Antibody substitutions against a Pseudomonas Sel1 repeat family protein

The target, a Sel1 repeat family protein from Pseudomonas (possibly one domain of it): MRVAEWLLDSPRLSESHNAKHLAGRLLKQPAREGVVAAQSRLGQLMCRECGNARDRRIGQDLLRQAARAGDHRAQVELGLLED

The starting antibody Fv, numbered sequentially along each chain: VH: QVQLPESGPRLVKPSETLSLTCSVSGESINKRSDLWTWIRQHPGKGLEWIGNINYRGGTNYSPSLKTRLTISIDTSKNQFYLRLNSATAADTAVYYCARERLSRDPDDDSGFVMDVWGQGTTVTVSS VL: DIVMTQSPLSLPVTPGEPASISCRSSQSVDDELGYRLLDWYLQKPGQSPQLLIYLGSRRFSGVPDRFSGSGSGTYFTLKISRVEAEDVGVYYCMQLTQNNQTFGQGTKVEIK

In silico complex, binder last:
Amino acid sequence: MRVAEWLLDSPRLSESHNAKHLAGRLLKQPAREGVVAAQSRLGQLMCRECGNARDRRIGQDLLRQAARAGDHRAQVELGLLED
Amino acid sequence: QVQLPESGPRLVKPSETLSLTCSVSGESINKRSDLWTWIRQHPGKGLEWIGNINYRGGTNYSPSLKTRLTISIDTSKNQFYLRLNSATAADTAVYYCARERLSRDPDDDSGFVMDVWGQGTTVTVSS
Amino acid sequence: DIVMTQSPLSLPVTPGEPASISCRSSQSVDDELGYRLLDWYLQKPGQSPQLLIYLGSRRFSGVPDRFSGSGSGTYFTLKISRVEAEDVGVYYCMQLTQNNQTFGQGTKVEIK
Repeated sequence: MRVAEWLLDSPRLSESHNAKHLAGRLLKQPAREGVVAAQSRLGQLMCRECGNARDRRIGQDLLRQAARAGDHRAQVELGLLED
Repeated sequence: QVQLPESGPRLVKPSETLSLTCSVSGESINKRSDLWTWIRQHPGKGLEWIGNINYRGGTNYSPSLKTRLTISIDTSKNQFYLRLNSATAADTAVYYCARERLSRDPDDDSGFVMDVWGQGTTVTVSS
Repeated sequence: DIVMTQSPLSLPVTPGEPASISCRSSQSVDDELGYRLLDWYLQKPGQSPQLLIYLGSRRFSGVPDRFSGSGSGTYFTLKISRVEAEDVGVYYCMQLTQNNQTFGQGTKVEIK
């Protein structure tokens, strides 16, 4: 979780494709375990970076789970996707 | 109402390029949330997924068609396209375009699904 | 490609009775997050396909609750608890793992 946050939040790395890819891999286990922040961040990455139907389905469901748990980032992200 | 009419030549000669257009009406194709998809159905047979494209032009292709296949998008014309090179009789089918989009019902567990389909256009590959 | 195999290919039914269609994949369609990447579609006579079930078991909006999906890994089932005359058509499973999607051959449901 913490390394993934550093990759996504670092000003030097936050726009890097490789950093986003690595962060996505690191977020999978916490997201599977139900960590709301991991579900929110991974869902956002999958919906924004995706080029395929699988990532869109998974990412949106992760965002819905996190939003139902009260995560503000996920609530905002779902609103943007519905536009 | 969103509609996805397919158009293009209905007869294609073997070895030539099969080219189709999906014209999206009722909304903009230029949305990050959507995937635009080609699917075909052979005579008397089932559905075959061909590929899709996002609003930035990123594509995914069926591995069996990938070497002959190009899908492209023109957001200024609100259209996306199918090109299949070196056509054979095996490419004879009804061709559908479809939109894959986030479900708008927040109270069910619906996700990103193919929710709108075109009516289909028949393409015959024959000499 | 992941091969999707449906059974039966033809399913004559009596209205009011249950029906069941199976779909088997050549590789697991579960992902590492636990999502079941399998959809079910119905193509009624003369119509374009319509979505019934996605992610293995979730009903699409407006789909009657007599339709249910279950399964995981390589084996999935669509059940209709009480078949109605409007349920006739060809049913397809579809996997969407990785960057490609493949359909099963279809199951034709028709009234006996």

Every structure and effect described here is computed, and no binding has been measured.

1. Heavy Leu35 in CDR-H1 rests against target Asn52, Ala53 and Arg56, while light Asp39 in CDR-L1 forms a salt bridge with target Arg57. What does heavy L35Q with light D39Q do? Prediction: The pair is predicted to diminish binding sharply, and no reliable complex emerges. Glutamine offers neither leucine's nonpolar surface nor aspartate's charge, so either loss could matter.

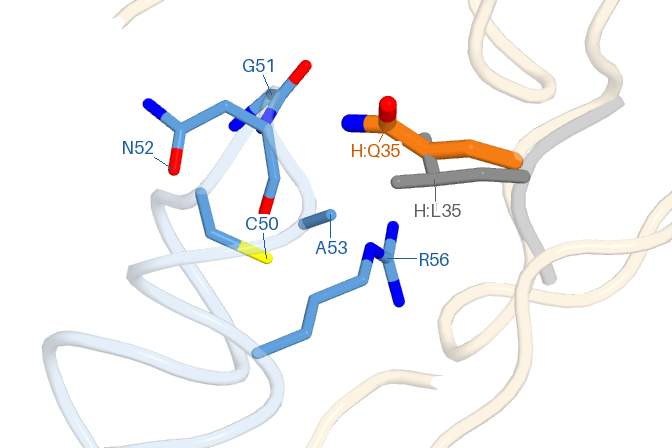
Heavy L35Q overlaid on the earlier pose near target Asn52, Ala53 and Arg56, with the old side chain gray, the new one orange and target residues blue. Dashes in these pictures mark polar contacts in a single prediction; the description keeps to bonds found in a majority of the models.

2. Heavy Phe112 in CDR-H3 lies against target Arg56, Arg57 and Gln60. Light Leu37 in CDR-L1 touches target Arg54 and Ile58, and light Asp39 pairs with target Arg57. How does heavy F112L with light L37W/D39N fare? Prediction: Modelled binding falls steeply, with no dependable pose. Losing a flat ring, adding bulk and neutralizing an acid are all plausible causes.

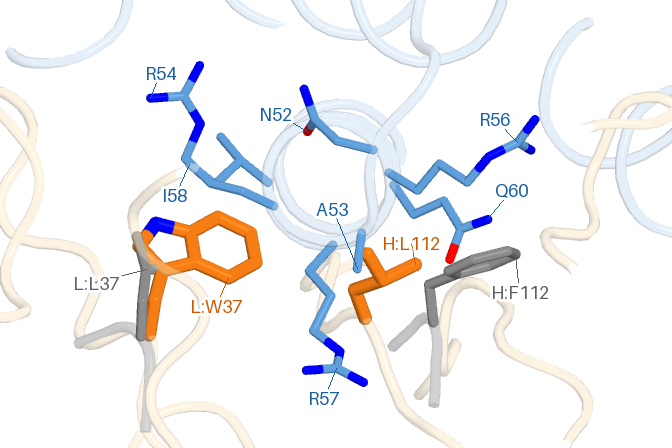
Heavy F112L and light L37W overlaid on the earlier pose near target Arg54, Arg56, Arg57, Ile58 and Gln60.

3. Heavy Pro106 in CDR-H3 grazes target Arg64 and Arg68. In CDR-L3, light Gln98 has no lasting contact and light Asn99 hydrogen-bonds to target Asn52. What follows from heavy P106W with light Q98H/N99S? Prediction: These substitutions are predicted to diminish binding greatly, leaving the placement uncertain. Replacing a rigid proline may reshape the loop, and serine may be too short for the hydrogen bond.

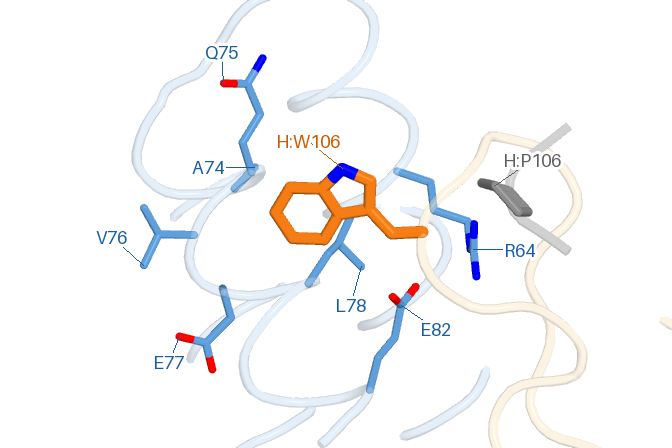
Heavy P106W overlaid on the earlier pose near target Arg64, Leu78 and Glu82.

4. Heavy Asp115 in CDR-H3 makes no stable target contact, and light Thr97 in CDR-L3 only brushes target Arg54. What happens with heavy D115N and light T97G? Prediction: Together they are predicted to boost binding greatly, and this becomes the working design. Neither position gains a contact, but the backbones of heavy Ser103, Arg104 and Asp108 form new hydrogen bonds to target Gln60, Glu82 and Arg64, respectively, with the last replacing a bond to target Arg68. The benefit may come indirectly through loop shape.

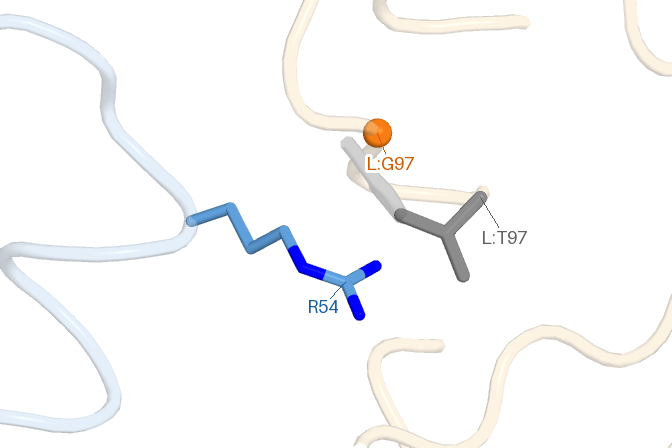
Light T97G beside target Arg54.

5. Heavy Asn52 in CDR-H2 has no persistent contact. In CDR-L1, light Asp31 touches target Ile58, and light Leu33 sits against target Lys28, Arg32 and Leu42. What is the effect of heavy N52D with light D31E/L33F? Prediction: The expected effect is to diminish binding. Light Glu31 keeps its contact and light Phe33 additionally reaches target Ala31 and Ile58, but backbone bonds from heavy Arg104 and Phe112 disappear. The larger ring may shift the fit, although it is not tested alone.

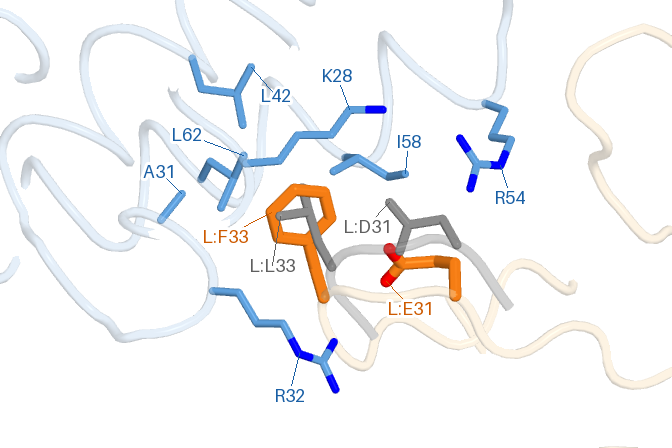
Light D31E/L33F near target Lys28, Ala31, Arg32, Leu42 and Ile58.

6. Light Asp39 bridges to target Arg57, while light Asn100 in CDR-L3 has no regular partner on the target. How does light D39E/N100P compare? Prediction: It is predicted to diminish binding severely. Light Glu39 preserves the salt bridge and lies against target Arg57, yet light Leu33 loses target Leu42 and heavy Phe112 loses a backbone bond. Proline, which restricts the backbone, may distort CDR-L3.

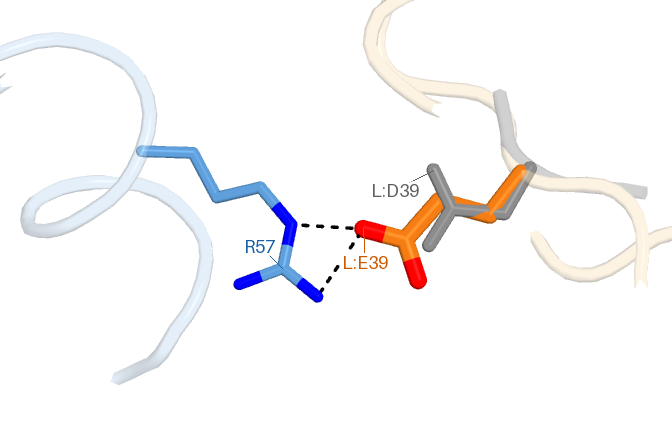
Light D39E beside target Arg57.

7. Light Glu32 in CDR-L1 lies against target Lys28 in a salt bridge, and its backbone bonds to target Arg32. Light Gln101 in CDR-L3 skims target Ala53. What does light E32D/Q101V do? Prediction: Computed binding is essentially unchanged, and the pair is not kept. Light Asp32 retains the salt bridge and backbone bond with less packing, while light Val101 has no steady contact. Either acid seems able to serve target Lys28.

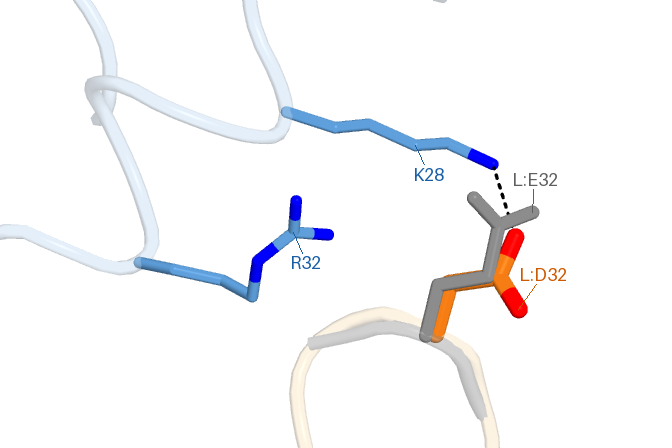
Light E32D near target Lys28 and Arg32.

8. Heavy Leu35 now touches target Ala53 and Arg56, and heavy Asp109 in CDR-H3 bridges to target Arg64 and Arg68. Light Leu96 in CDR-L3 meets target Ala53, Arg54 and Arg57. What comes of heavy L35I/D109R with light L96F? Prediction: The combination is predicted to diminish binding. Heavy Ile35 and light Phe96 both lose target Ala53, and heavy Arg109 merely grazes target Arg64. Placing a positive charge near arginines probably hurts, as may the poorer packing.

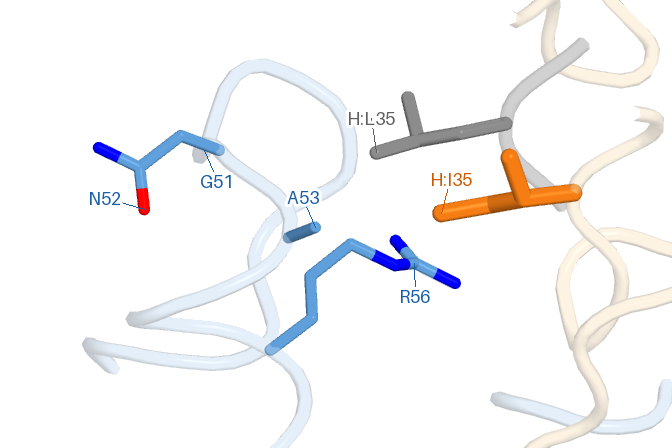
Heavy L35I near target Asn52, Ala53 and Arg56.

9. The backbone of heavy Ser103 in CDR-H3 bonds to target Gln60. Light Asp30 in CDR-L1 and light Gln101 lightly touch target Arg54 and Ala53, respectively. What about heavy S103D with light D30V/Q101L? Prediction: A large drop in binding is predicted, without a trustworthy pose. These modest contacts do not readily explain it, though altered loop shapes might.

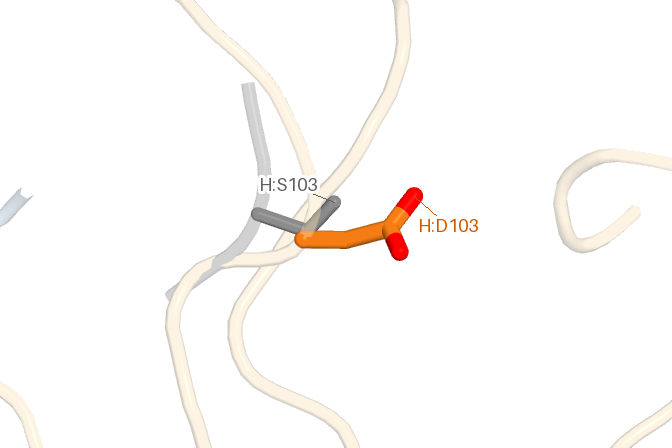
Heavy S103D, with no target residue close enough to be drawn.

10. Heavy Arg101 in CDR-H3 has no sustained contact, while light Glu32 and Asp39 pair with target Lys28 and Arg57. How does heavy R101G with light E32D/D39E fare? Prediction: The set is predicted to boost binding and becomes the working design. Both salt bridges survive, and light Leu55 gains contact with target Asp61. Heavy Gly101 makes no contact, but removing a positive charge may suit this arginine-rich surface. Light D39E also appeared in step 6, which casts suspicion on the proline there.

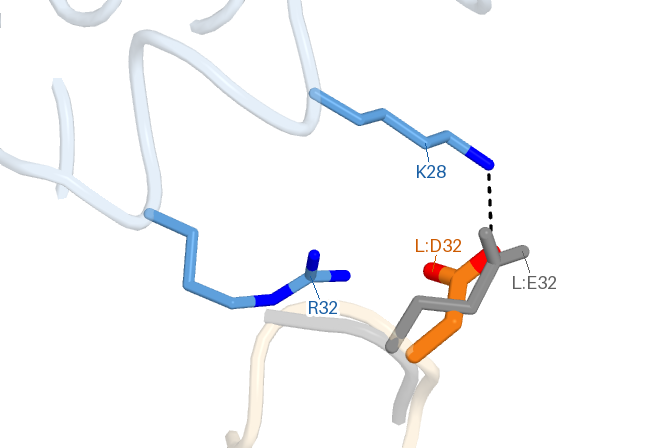
Light E32D near target Lys28 and Arg32.

11. Heavy Asp108 in CDR-H3 now just grazes target Arg64, and heavy Phe112 lies against target Arg56, Arg57 and Gln60. What does heavy D108I/F112H do? Prediction: This pair is predicted to boost binding, and it is carried forward. Heavy His112 keeps the packing and hydrogen-bonds to target Arg57 through both side chain and backbone, whereas heavy Ile108 has no lasting contact. A ring that can also hydrogen-bond is a plausible explanation, though the substitutions are not separated.

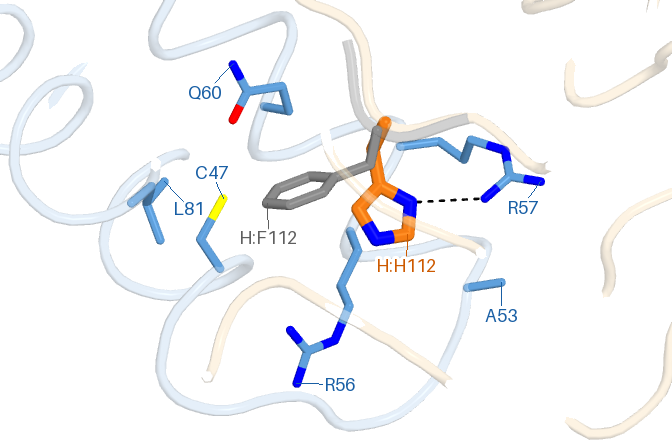
Heavy F112H near target Arg56, Arg57 and Gln60.

12. Heavy Leu35 contacts target Asn52, Ala53 and Arg56, light Leu37 contacts target Arg54 and Ile58, and light Gly97 brushes target Arg54. What follows from heavy L35F with light L37W/G97T? Prediction: They are expected to diminish binding drastically, and no convincing complex forms. The aromatic rings may crowd spaces that fit leucine, and restoring threonine may undo part of step 4.

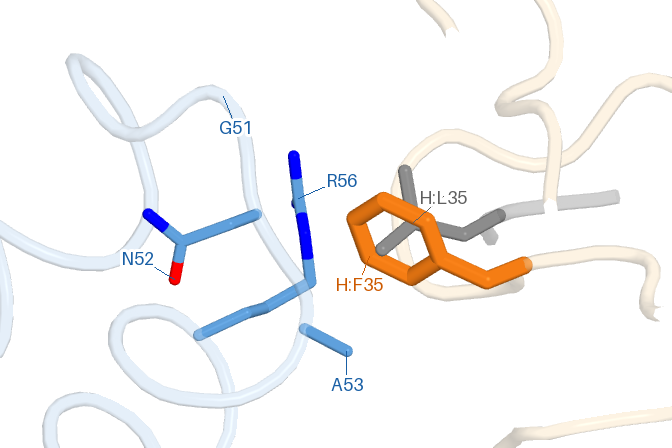
Heavy L35F overlaid on the earlier pose near target Asn52, Ala53 and Arg56.

13. Heavy Lys31 in CDR-H1 touches target Asp83. Light Asp32 engages target Lys28 and Arg32, and light Leu37 rests on target Arg54 and Ile58. How does heavy K31R with light D32N/L37F compare? Prediction: Binding is predicted to diminish markedly. Heavy Arg31 and light Asn32 hold no steady contacts. Light Phe37 keeps its neighbors, but heavy Leu35 loses target Asn52 and Ala53. The missing salt bridge and a shifted fit may both contribute.

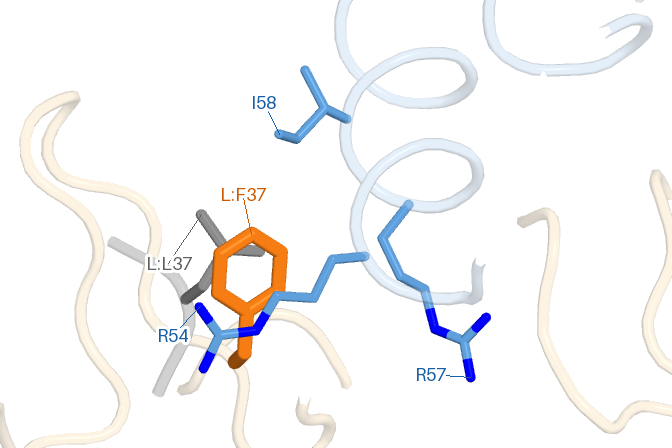
Light L37F near target Arg54, Arg57 and Ile58.

14. Light Asp32 bridges to target Lys28. Light Arg58 in CDR-L2 bridges to target Asp61 while lying near the like charge of target Arg64. What is the effect of light D32Y/R58E? Prediction: The modelled result is a steep loss of binding. Light Tyr32 lies against target Lys28 and Arg32 and hydrogen-bonds to target Gln29, while light Glu58 has no stable contact. The new contacts apparently cannot replace the lost charge pairs.

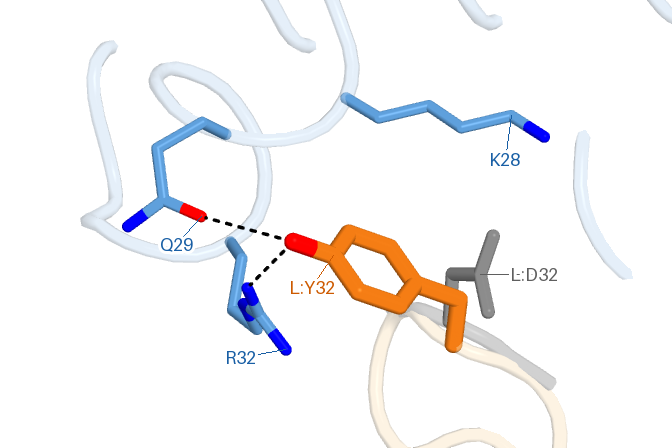
Light D32Y near target Lys28, Gln29 and Arg32.

15. Heavy Asn54 in CDR-H2 skims target Arg56, and light Leu37 sits against target Arg54 and Ile58. What happens with heavy N54R and light L37W? Prediction: The pair is predicted to diminish binding greatly, with no reliable pose. The added arginine may repel target Arg56. Every variant with an aromatic ring at light position 37 has fared badly, suggesting limited room, although each carries other substitutions.

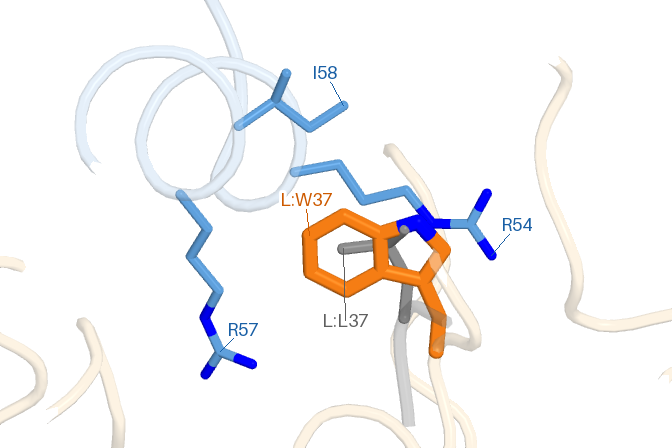
Light L37W overlaid on the earlier pose near target Arg54, Arg57 and Ile58.

16. In CDR-H1, heavy Arg32 touches target Leu81, sits near target Arg48 and bonds through its backbone to target Arg56, which heavy Asp34 grazes. What does heavy R32K/D34N do? Prediction: Predicted binding stays about level, and the working design stands. Heavy Lys32 keeps only the backbone bond, and heavy Asn34 still grazes target Arg56. Relief from the like charge may offset the lost packing.

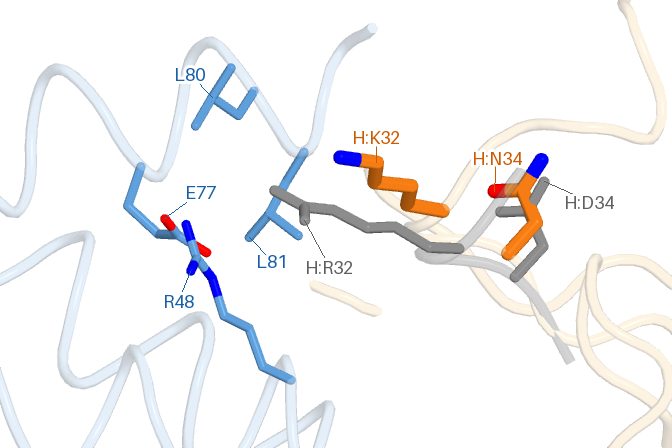
Heavy R32K/D34N near target Arg48 and Leu81.

17. Light Tyr35 in CDR-L1 lies against target Ile58, Asp61 and Leu62 and hydrogen-bonds to target Asp61 and Gln65. Light Leu96 meets target Ala53, Arg54 and Arg57. How does light Y35K/L96S fare? Prediction: It is predicted to diminish binding heavily, and the complex cannot be placed with confidence. Both substitutions probably sacrifice packing, and lysine adds positive charge near a basic surface.

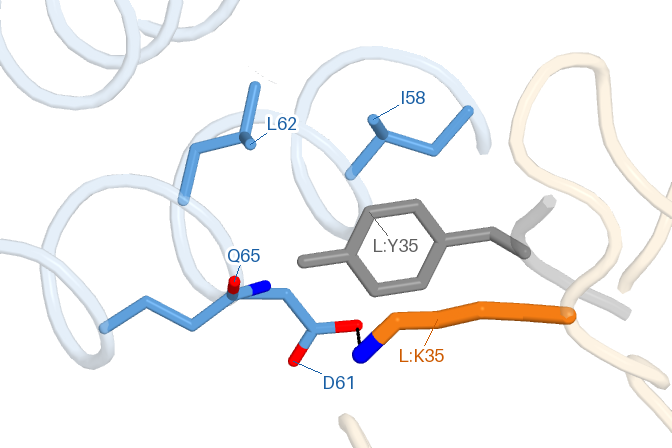
Light Y35K overlaid on the earlier pose near target Ile58, Asp61, Leu62 and Gln65.

18. Heavy Arg32 contacts target Arg56 and Leu81, while heavy Asn60 in CDR-H2 bonds to the backbone of target Gly51 and touches target Asn52. What comes of heavy R32K/N60S? Prediction: Little change in binding is predicted, and the pair is not adopted. Heavy Lys32 retains the backbone bond to target Arg56, while heavy Ser60 only brushes target Asn52. Heavy Ile108 gains contact with target Ala67 and Arg68, perhaps compensating.

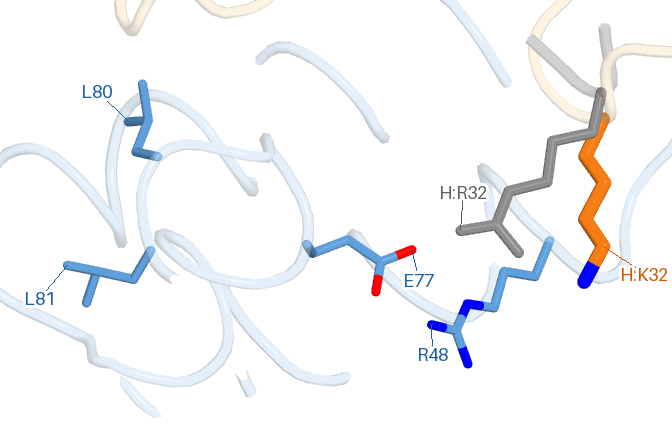
Heavy R32K near target Arg48 and Leu81.

The best design overall comes from step 11 and carries heavy R101G/D108I/F112H/D115N and light E32D/D39E/T97G. It is predicted to bind far better than the start, with moderate confidence in the modelled interface.

Its sequence: VH: QVQLPESGPRLVKPSETLSLTCSVSGESINKRSDLWTWIRQHPGKGLEWIGNINYRGGTNYSPSLKTRLTISIDTSKNQFYLRLNSATAADTAVYYCAREGLSRDPDIDSGHVMNVWGQGTTVTVSS VL: DIVMTQSPLSLPVTPGEPASISCRSSQSVDDDLGYRLLEWYLQKPGQSPQLLIYLGSRRFSGVPDRFSGSGSGTYFTLKISRVEAEDVGVYYCMQLGQNNQTFGQGTKVEIK

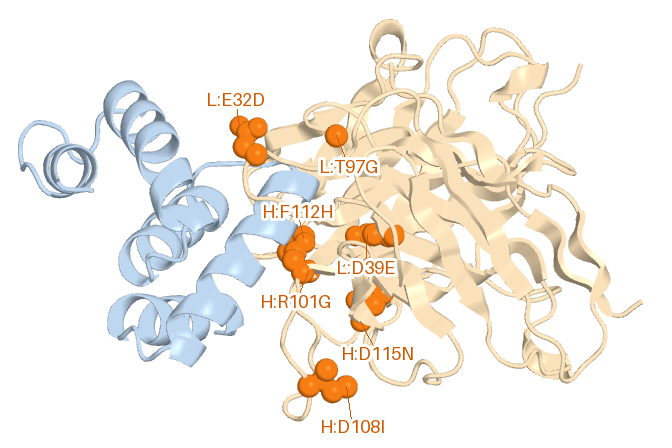
The final complex, with the target pale blue, the binder pale orange and side chains that differ from the start as orange spheres.

The predictions favor a binder that meets this target's basic helical surface with well-placed acids: heavy Glu100 and light Glu39 for target Arg57, light Asp32 or Glu32 for target Lys28, and heavy Asp109 for target Arg64 and Arg68. Target Asp61 takes the opposite charge, from light Arg58. For packing, they favor leucines at heavy 35 and light 33, 37 and 96, tyrosine at light 35 over target Ile58 to Gln65, and a ring at heavy 112, with histidine in the best design. Glycines at heavy 101 and light 97 accompany gains, possibly through loop shape, while heavy 32 tolerates lysine.

The predictions argue against neutralizing the paired acids, swapping those leucines for aromatic or polar residues, adding positive charge beside target arginines, and placing proline at light 100. Because every step combines substitutions, each single-position preference remains an inference.